Engineer: The target is the cbb3-type cytochrome c oxidase subunit III from Flavobacterium fontis, possibly one domain of it.
Target sequence: MKTTQVDGKYNLGKRIYEKDCASCHDKKMIEYATAPPLGGITKRREKNWLYNYTRNSSKMYSDGDTIALKLRSGNFGLMPSFPNLNDTKLDAVYYYIEKEYQKNKSQKTD
Starting binder, an 82-residue minibinder: NLSDEEKARRIARILRRILKRALEKKGIKYDPDFYNVALSKRPKPGEFKFVINTDPKGYTPKIAKNLEEALKILEEVKKKLQ

Predicted structure:
Amino acid sequence: MKTTQVDGKYNLGKRIYEKDCASCHDKKMIEYATAPPLGGITKRREKNWLYNYTRNSSKMYSDGDTIALKLRSGNFGLMPSFPNLNDTKLDAVYYYIEKEYQKNKSQKTD
Amino acid sequence: NLSDEEKARRIARILRRILKRALEKKGIKYDPDFYNVALSKRPKPGEFKFVINTDPKGYTPKIAKNLEEALKILEEVKKKLQ
């Protein structure tokens, strides 16, 4: 039986991820696609930065945000902005990302 | 009849072991939250590239188009771990 104690948050995050994120980011959070995998991202980035970047990546890049500039200089394009994702929705999507990453994390250690 | 994807995954696994060993020689535990050797399925369908990330912040992953390039990247990583 699957645990359902956070079903609403997980399911909201999944729906948003599949709609807005999965076209560019790996569904298992492990591999590189159009964009880098999001597994571990919540440990690599400060929460407020992540939420601002998700909503306003273009502005942060144009304003010279150091992290945004470094990410843009890599081998991947600029992430589009999602200004309609409020904090509740972003909480859900990053919760979903972490849960899926934990399911698949062993593939990075094989 | 090993598919190209399956061959690429086997190569990625070998490369990952090489990275793990290099990190261990320097006393660094391989932490998958910060290190990665993975396939890239882009920019073209059916093409697989190897991505090697040893930057804990994830800013500068290195992409190799084949095994030879991947091994060169790993040698550079070993030198930086001195």
């Amino acid at each position: 039986m699957k645990t359902t104690q956070v079903d609403g948050k997980y399911n909201l995050g999944k729906r948003i991820y599949e709609k807005d994120c999965a076209s560019c980011h790996d569904k298992k959070m492990i591999e590189y696609a159009t964009a880098p995998p999001l597994g571990g991202i919540t440990k690599r980035r400060e929460k407020n930065w992540l939420y601002n970047y998700t909503r306003n990546s273009s502005k942060m890049y144009s304003d010279g945000d150091t992290i945004a500039l470094k990410l843009r200089s890599g081998n991947f394009g600029l992430m589009p902005s999602f200004p309609n994702l409020n904090d509740t929705k972003l909480d859900a999507v990053y919760y979903y990302i972490e849960k899926e990453y934990q399911k698949n994390k062993s593939q990075k250690t094989d | 009849n090993l598919s190209d994807e399956e061959k690429a995954r086997r190569i990625a696994r070998i490369l990952r072991r090489i990275l793990k060993r290099a990190l261990e020689k320097k006393g660094i535990k391989y932490d998958p939250d910060f290190y990665n050797v993975a396939l890239s399925k882009r920019p073209k369908p059916g093409e697989f590239k190897f991505v090697i990330n040893t930057d804990p912040k994830g800013y500068t992953p290195k992409i190799a188009k084949n095994l030879e390039e991947a091994l060169k990247i790993l040698e550079e990583v070993k030198k930086k771990l001195q």

Analyst: Every structure here is a computed model, and any effect on binding is a computational prediction, not a measurement.

Engineer: Trial 1 is S40L, in the binder's first strand. Ser40 only grazes target Tyr32, a loop residue. True or false: S40L would cost the binder some of its predicted binding to the target.

Analyst: False; it is predicted to gain binding, and by a large margin. Leu40 now lies against target Tyr32 and Ala33, and its neighbors Ala38 and Leu39 settle against target Glu31. Two small contacts elsewhere are lost, from Tyr59 to Arg45 and from Pro61 to Tyr32. The likely reason is that a greasy side chain suits this largely nonpolar patch better than a small polar one. S40L is carried forward, and that design becomes the parent.

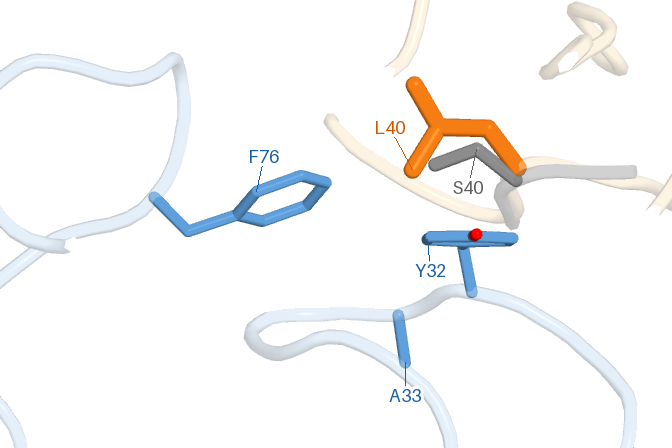
S40L in close-up, with the old side chain gray, the new one orange, and target residues Tyr32, Ala33 and Phe76 blue. The close-ups each come from a single predicted structure, whose polar contacts are dashed; only those that persist from model to model count as bonds in the text.

Engineer: Trial 2 is L39F, next door in the same strand. Leu39 rests on target Glu31, and its backbone pairs with the backbone of target Tyr32. Would the L39F variant hurt the binder's predicted grip on the target?

Analyst: Yes, it is predicted to weaken binding badly. Phe39 hardly meets Glu31 or Tyr32, and the steady backbone pairing is gone. Nearby, Phe34 loses its contact with target Lys43 and Ala38 its contact with Glu31, while Pro61 regains Tyr32. Probably the bulkier aromatic ring doesn't fit where leucine did. The parent stays.

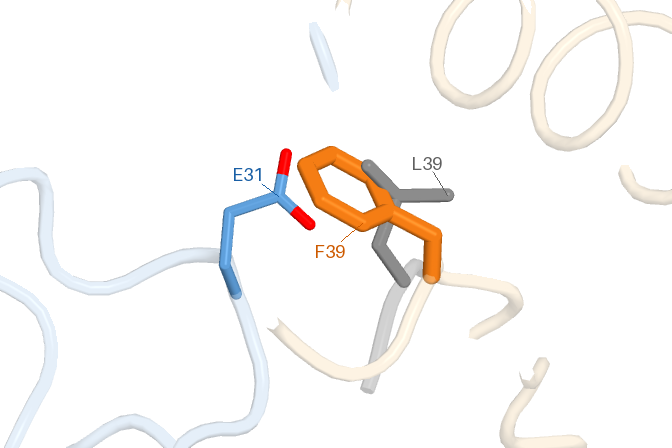
L39F in close-up, with target residue Glu31.

Engineer: Trial 3 pairs two mutations, R9H/D33F. Arg9, in the first helix, forms a salt bridge with target Glu31. Asp33, in a loop, forms salt bridges with target Lys43 and Lys105, hydrogen-bonds to Tyr101, and uses its own backbone to bond Arg44 and Tyr101. Does R9H/D33F make the binder stick better to the target in the predictions?

Analyst: No, predicted binding gets much worse. The model no longer settles on a trustworthy pose, so new contacts can't be read. A plausible cause is the loss of the negative charge that faced two lysines, but the mutations came together and neither can be blamed alone. The parent is unchanged.

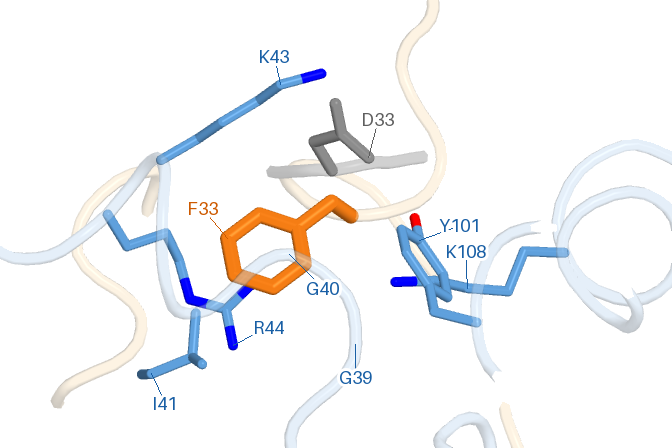
D33F laid onto the earlier design's pose, with target residues Gly39, Gly40, Ile41, Lys43, Arg44, Tyr101 and Lys108.

Engineer: Trial 4 is K20R, near the end of the first helix. Lys20 has no lasting contact with the target. Estimate whether K20R improves, impairs, or maintains predicted binding.

Analyst: It likely maintains it. Arg20 gains a side-chain hydrogen bond to the backbone of target Thr109, yet the prediction hardly moves. One added polar contact at this edge seems to be worth little by itself. The mutation isn't carried forward from this trial.

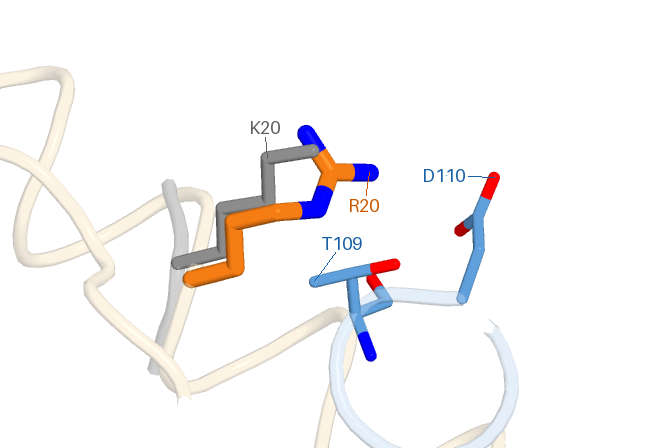
K20R in close-up, with target residues Thr109 and Asp110.

Engineer: Trial 5 is K57R, in a loop. Lys57 touches the target through its backbone, which hydrogen-bonds to Arg45. Can K57R be regarded as beneficial for predicted engagement of the target?

Analyst: No, it is predicted to be inconsequential. The backbone bond to Arg45 survives, and the Arg57 side chain adds one to the backbone of target Arg44. It also sits close to Arg45, so repulsion between like charges may offset the new bond. The parent stays as it was.

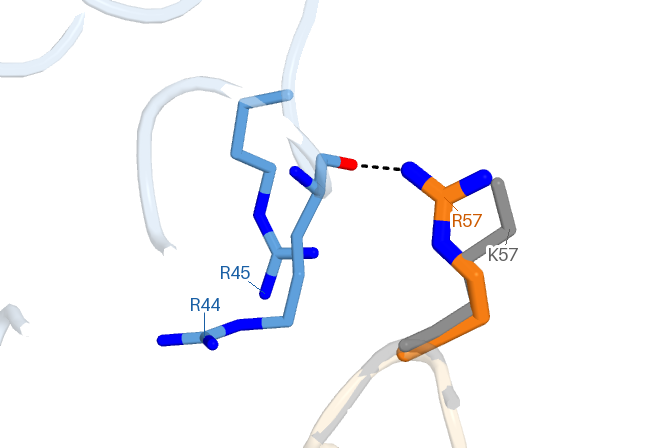
K57R in close-up, with target residues Arg44 and Arg45.

Engineer: Trial 6 joins R17Y/Y35M. Arg17, in the first helix, hydrogen-bonds through its side chain to the backbone of target Asp110. Tyr35, in a loop, only brushes target Lys108. Were the binder to carry both, how would it be predicted to fare relative to the parent?

Analyst: Likely much worse than the parent. Neither new residue holds a lasting contact with the target. Changes also spread along the first strand: Asn36 loses its bond to the backbone of Ile30, and Ala38 and Leu39 come away from Glu31. Losing arginine's positive charge and reach beside Asp110 may contribute, but the two effects can't be separated. The pair is dropped.

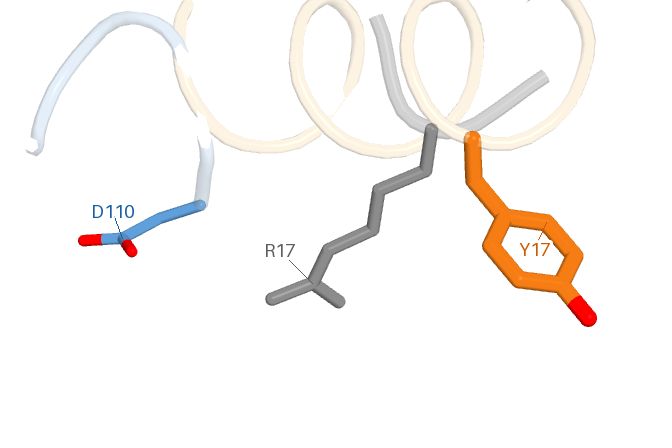
R17Y in close-up, with target residue Asp110.

Engineer: Trial 7 is K20R/L39I. It brings back the arginine at 20, where lysine has no steady contact, and changes Leu39, which rests on target Glu31 and pairs backbone to backbone with Tyr32. True or false: K20R/L39I would cost the binder some of its predicted binding.

Analyst: False; it is predicted to gain binding, by a clear margin. Arg20 again bonds to the backbone of Thr109, while Ile39 keeps the same listed contacts as leucine. Since K20R alone changed little on this same parent, isoleucine or the combination probably matters, though L39I wasn't tried alone. The contacts don't say why isoleucine would help. Both mutations are carried into the new parent.

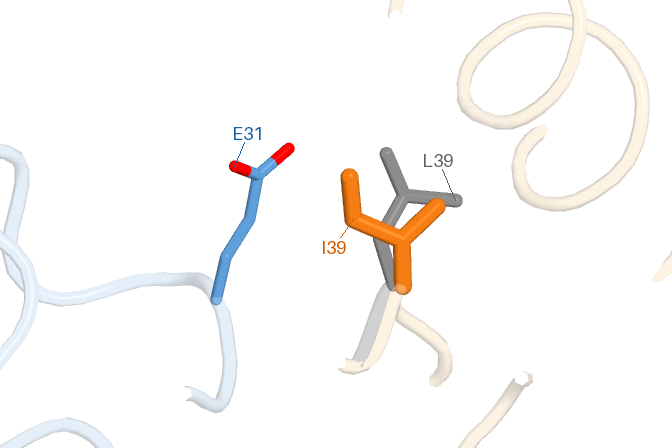
L39I in close-up, with target residue Glu31.

Engineer: Trial 8 is R9L/L40G. Arg9 forms a salt bridge with target Glu31 and also rests against it. Leu40 covers target Tyr32, Ala33 and Phe76. Would the R9L/L40G variant hurt the binder's predicted grip?

Analyst: Yes, it is predicted to weaken binding severely. No reliable pose emerges, so there are no new contacts to describe. One mutation removes a charge opposite Glu31 and the other a greasy side chain from a nonpolar patch. Either loss could matter, and the trial doesn't divide them. The parent stands.

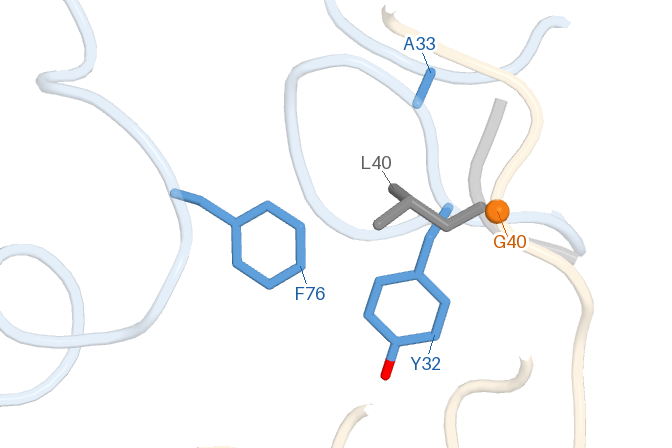
L40G in close-up, with target residues Tyr32, Ala33 and Phe76.

Engineer: Trial 9 is R9F/N36P. Arg9 has the same Glu31 salt bridge, and Asn36, at the start of the first strand, hydrogen-bonds through its side chain to the backbone of target Ile30. Does R9F/N36P make the binder stick better in the predictions?

Analyst: No, it makes predicted binding far worse. Again the model can't place the binder with any confidence. Phenylalanine can't replace arginine's charge, and proline can't replace asparagine's side-chain hydrogen bond. Those are likely contributors, but their shares are unknown. Neither mutation is kept.

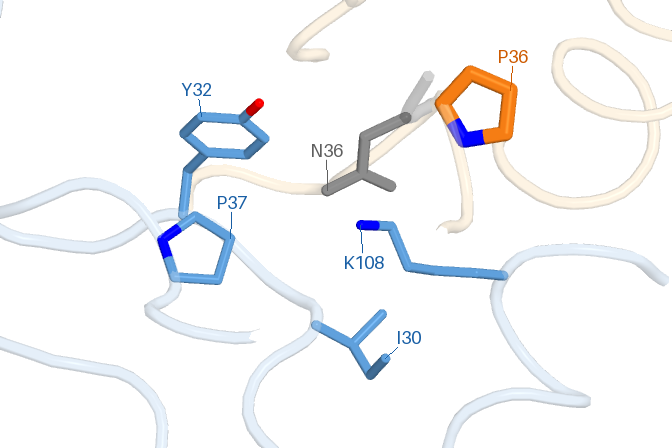
N36P laid onto the earlier design's pose, with target residues Ile30, Tyr32, Pro37 and Lys108.

Engineer: Trial 10 is K49R/Y59I. Lys49, in the second strand, has no steady target contact. Tyr59, in a loop, lies against target Ile67, Lys70 and Leu71, all in a helix. Estimate whether K49R/Y59I improves, impairs, or maintains predicted binding.

Analyst: It likely improves it, by a clear margin. Arg49 still makes no steady target contact, and Ile59 touches the same three residues as tyrosine did. Leu40 even gives up its contact with Phe76. The listed contacts therefore don't explain the gain, and credit can't be split between the mutations. Both are carried forward in the new parent.

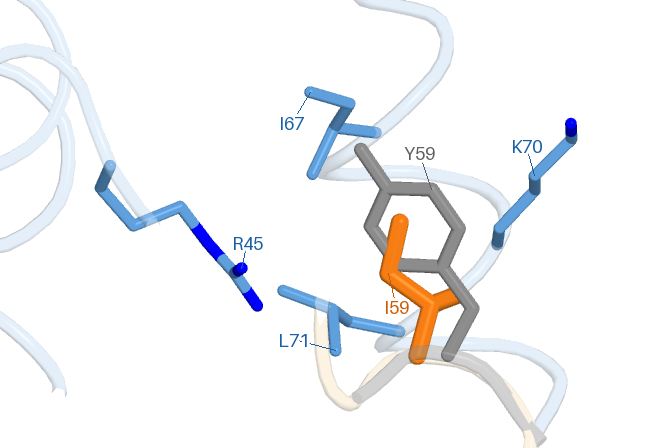
Y59I in close-up, with target residues Arg45, Ile67, Lys70 and Leu71.

Engineer: Trial 11 is Y35V alone. Tyr35 still only brushes target Lys108. Can Y35V be regarded as beneficial for predicted engagement?

Analyst: No, it is predicted to be strongly detrimental. The binding pose becomes too uncertain to interpret. So slight a contact with Lys108 doesn't account for so large a drop. Tyr35 may instead help hold the binder's own loop in shape, though that is only an inference. The parent keeps its tyrosine.

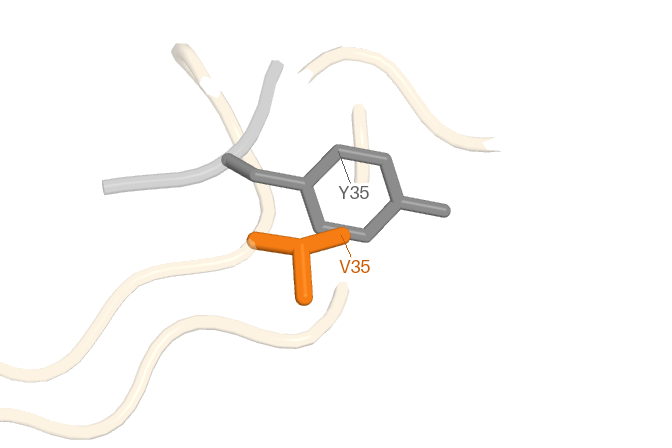
Y35V in close-up, where no target residue is close enough to be drawn.

Engineer: Trial 12 is D33E/G58W. Asp33 holds its salt bridges to target Lys43 and Lys105 and its bonds to Arg44 and Tyr101. Gly58, in a loop, just grazes Arg44 and Leu71. Were the binder to carry both, how would it be predicted to fare relative to the parent?

Analyst: Likely far worse than the parent. Glu33 keeps both salt bridges and its side-chain bond to Tyr101, but loses the backbone bond to Tyr101. Trp58 now lies on Arg44. Farther off, Arg9, Arg16 and Arg20 each lose a contact, while Leu40 regains Phe76 and Asn53 bonds to Tyr32. The longer acid or the bulky tryptophan may disturb the fit; this pair can't say which. Nothing is carried forward.

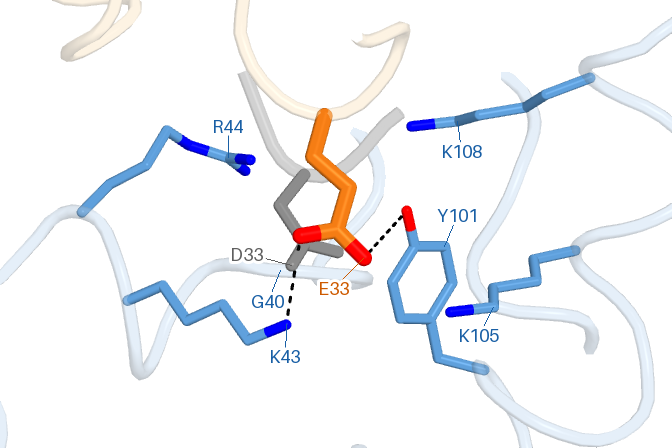
D33E in close-up, with target residues Gly40, Lys43, Arg44, Tyr101, Lys105 and Lys108.

Engineer: Trial 13 is D33S/F34L, two neighbors in the same loop. Asp33 has its charged contacts as before, and Phe34 lies against target Lys43 and Arg44. True or false: D33S/F34L would cost the binder some of its predicted binding.

Analyst: True, binding is predicted to be lost, and heavily. The model offers no dependable pose. Serine is polar but uncharged, so it can't form salt bridges with Lys43 and Lys105, which is a likely part of the loss. The contribution of F34L remains unknown. The parent is unchanged.

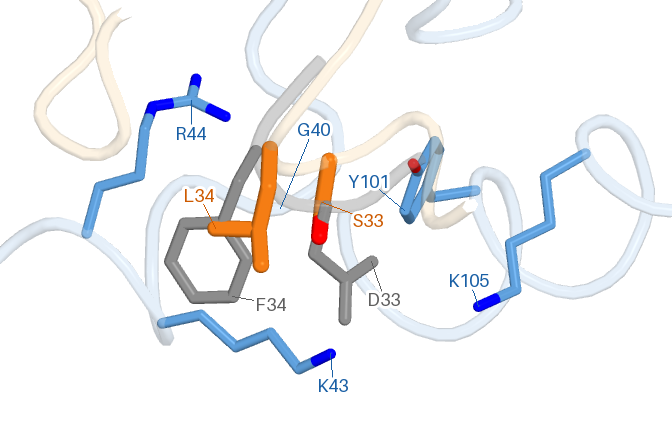
D33S and F34L in close-up, with target residues Gly40, Lys43, Arg44, Tyr101 and Lys105.

Engineer: Trial 14 is I59E. Ile59 rests on target Ile67, Lys70 and Leu71. Would the I59E variant hurt the binder's predicted grip?

Analyst: Yes, it is predicted to weaken binding, plainly though not drastically. Glu59 forms salt bridges with target Arg45 and Lys70, but it no longer covers Ile67 and Leu71. The new charge pairs apparently don't repay the lost greasy contact. Ile59 stays in the parent.

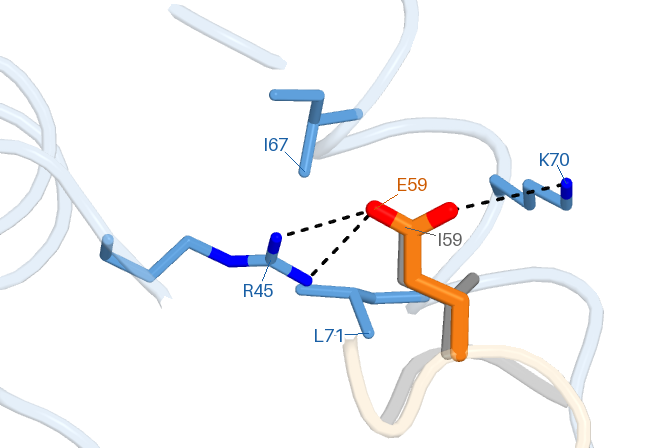
I59E in close-up, with target residues Arg45, Ile67, Lys70 and Leu71.

Engineer: Trial 15 is Y35L. Tyr35 has only its faint touch on target Lys108. Does Y35L make the binder stick better in the predictions?

Analyst: No, it makes predicted binding much worse. Leu35 grazes Ile30, Lys108 and Asp110, and the whole binder shifts on the target. Arg16 gains a salt bridge with Asp110, but Arg9 and Arg20 lose contacts with Glu31 and Thr109. As with Y35V, the direct contacts don't explain the size of the loss; a structural role for the tyrosine remains a fair guess. The parent stays.

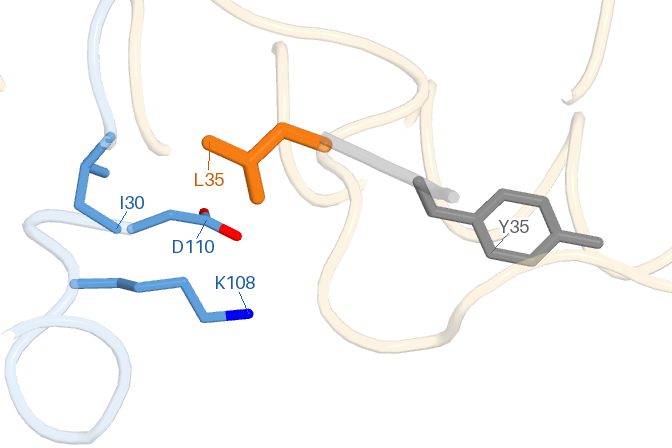
Y35L in close-up, with target residues Ile30, Lys108 and Asp110.

Engineer: Trial 16 is R13K/I39V. Arg13, in the first helix, lies against target Asp110. Ile39 rests on Glu31 and pairs its backbone with Tyr32. Estimate whether R13K/I39V improves, impairs, or maintains predicted binding.

Analyst: It likely impairs it, and strongly. Lys13 still reaches Asp110, and Val39 keeps the backbone pairing but loses Glu31. Ala38 also leaves Glu31, and Lys41 drops its salt bridge with target Asp26. Valine's smaller side chain may simply fill less space here, but R13K came with it, so the cause is unsettled. Neither change is kept.

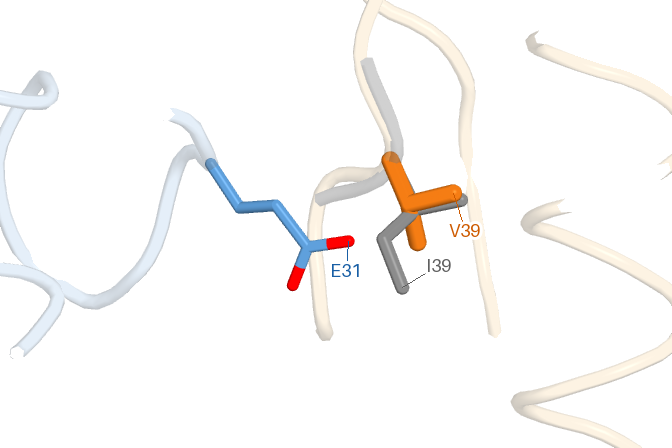
I39V in close-up, with target residue Glu31.

Engineer: Trial 17 is I59L/I63E. Ile59 covers target Ile67, Lys70 and Leu71, and Ile63, in the third strand, lies on Asn75 and Phe76. Can I59L/I63E be regarded as beneficial for predicted engagement?

Analyst: No, it is predicted to be highly detrimental. The predicted pose can't be trusted, so any replacement contacts are unknown. Putting a charged glutamate where a greasy side chain met Phe76 is a likely problem, but I59L isn't cleared by this pair. The parent remains.

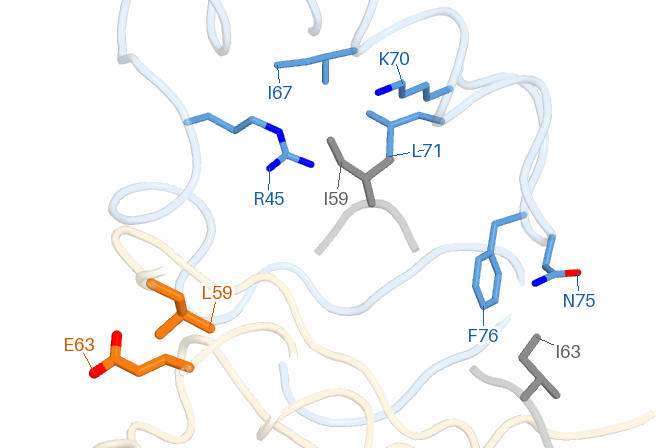
I59L and I63E laid onto the earlier design's pose, with target residues Arg45, Ile67, Lys70, Leu71, Asn75 and Phe76.

Engineer: Trial 18 is I39L/I59Y, which restores the starting residues at both positions. Ile39 contacts Glu31 and Tyr32, and Ile59 covers Ile67, Lys70 and Leu71. Were the binder to carry both, how would it be predicted to fare relative to the parent?

Analyst: Likely much worse than the parent. Tyr59 touches the same three residues as isoleucine. Leu39 keeps its backbone pairing but loses Glu31, as do Arg9 and Ala38 in their packing. Tyr30 gains a bond to the backbone of Lys108, without rescuing the prediction. The result fits the earlier gains with isoleucine at both sites, but doesn't separate them. Both isoleucines stay.

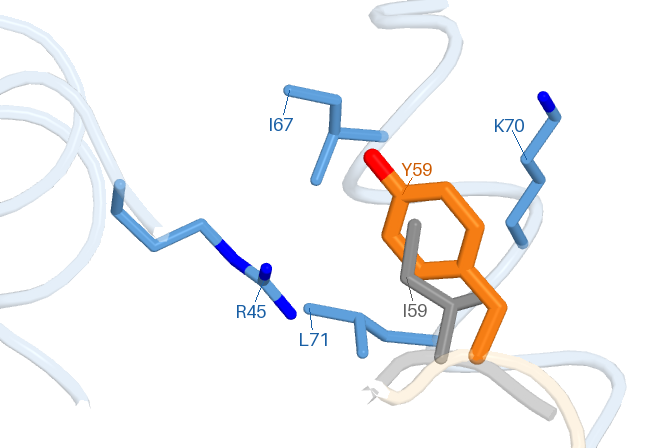
I59Y in close-up, with target residues Arg45, Ile67, Lys70 and Leu71.

Engineer: Trial 19 is R16E, in the first helix. Arg16 rests on target Lys108 and hydrogen-bonds through its side chain to that residue's backbone. True or false: R16E would cost the binder some of its predicted binding.

Analyst: True, a large loss is predicted. Glu16 forms a salt bridge with Lys108, but the bond to the backbone is gone. Arg13 also loses Asp110, Arg20 loses Thr109, and Pro32 loses its backbone bond to Lys108. Probably the shorter, oppositely charged side chain can't replace what arginine did at this end of the target. R16E is rejected.

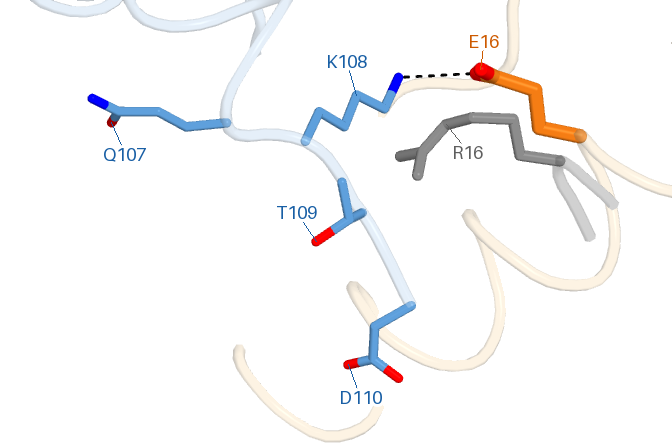
R16E in close-up, with target residues Gln107, Lys108, Thr109 and Asp110.

Engineer: Which design stands as the overall best, and what does this target want from a binder?

Analyst: The best is the parent from trial 10, carrying S40L, K20R, L39I, K49R and Y59I. It is predicted to bind far better than the starting design.
Best design: NLSDEEKARRIARILRRILRRALEKKGIKYDPDFYNVAILKRPKPGEFRFVINTDPKGITPKIAKNLEEALKILEEVKKKLQ

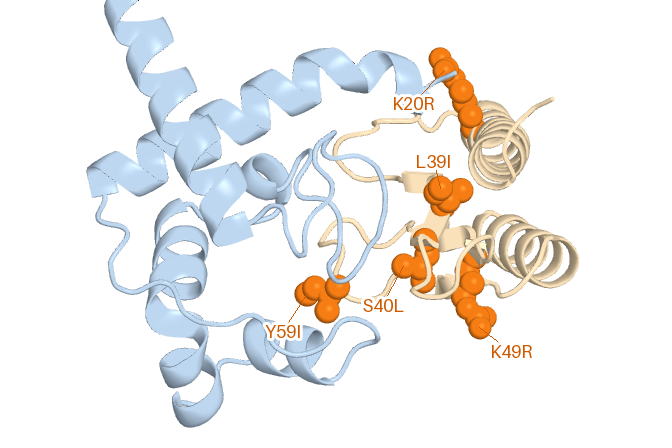
The whole final complex, with the target pale blue, the binder pale orange, and the side chains that differ from the start shown as orange spheres.

Analyst: The predictions favor a greasy side chain at 40, against Tyr32 and Ala33; S40L is the clearest single gain. At 39, beside Glu31, they favor isoleucine. Phenylalanine alone does badly there, while the cases against valine and leucine come from paired mutations. At 59, over Ile67 and Leu71, isoleucine is favored, and glutamate is worse despite its salt bridges. Ile63, near Phe76, probably should stay greasy too, though only a pair tested it.

Charge matters around that core. The models favor arginine at 16, near the target's Lys108, and keeping Asp33 between Lys43 and Lys105. Every change at 33 came with a partner, even the glutamate that kept the salt bridges, so that advice is less certain. The same caution covers Arg9 opposite Glu31, where histidine, leucine and phenylalanine all appeared in failed pairs. Asn36, which bonds to the backbone of Ile30, is also best left alone on present evidence.

Tyr35 deserves protection although it scarcely touches the target: valine and leucine each bring a large predicted loss on their own. By contrast, lysine-to-arginine swaps at 20 and 57 change little alone, even when they add a hydrogen bond. What the predictions favor, then, is greasy cover over the nonpolar patches, well-matched charges around them, and caution about trading either for a new contact that merely looks attractive.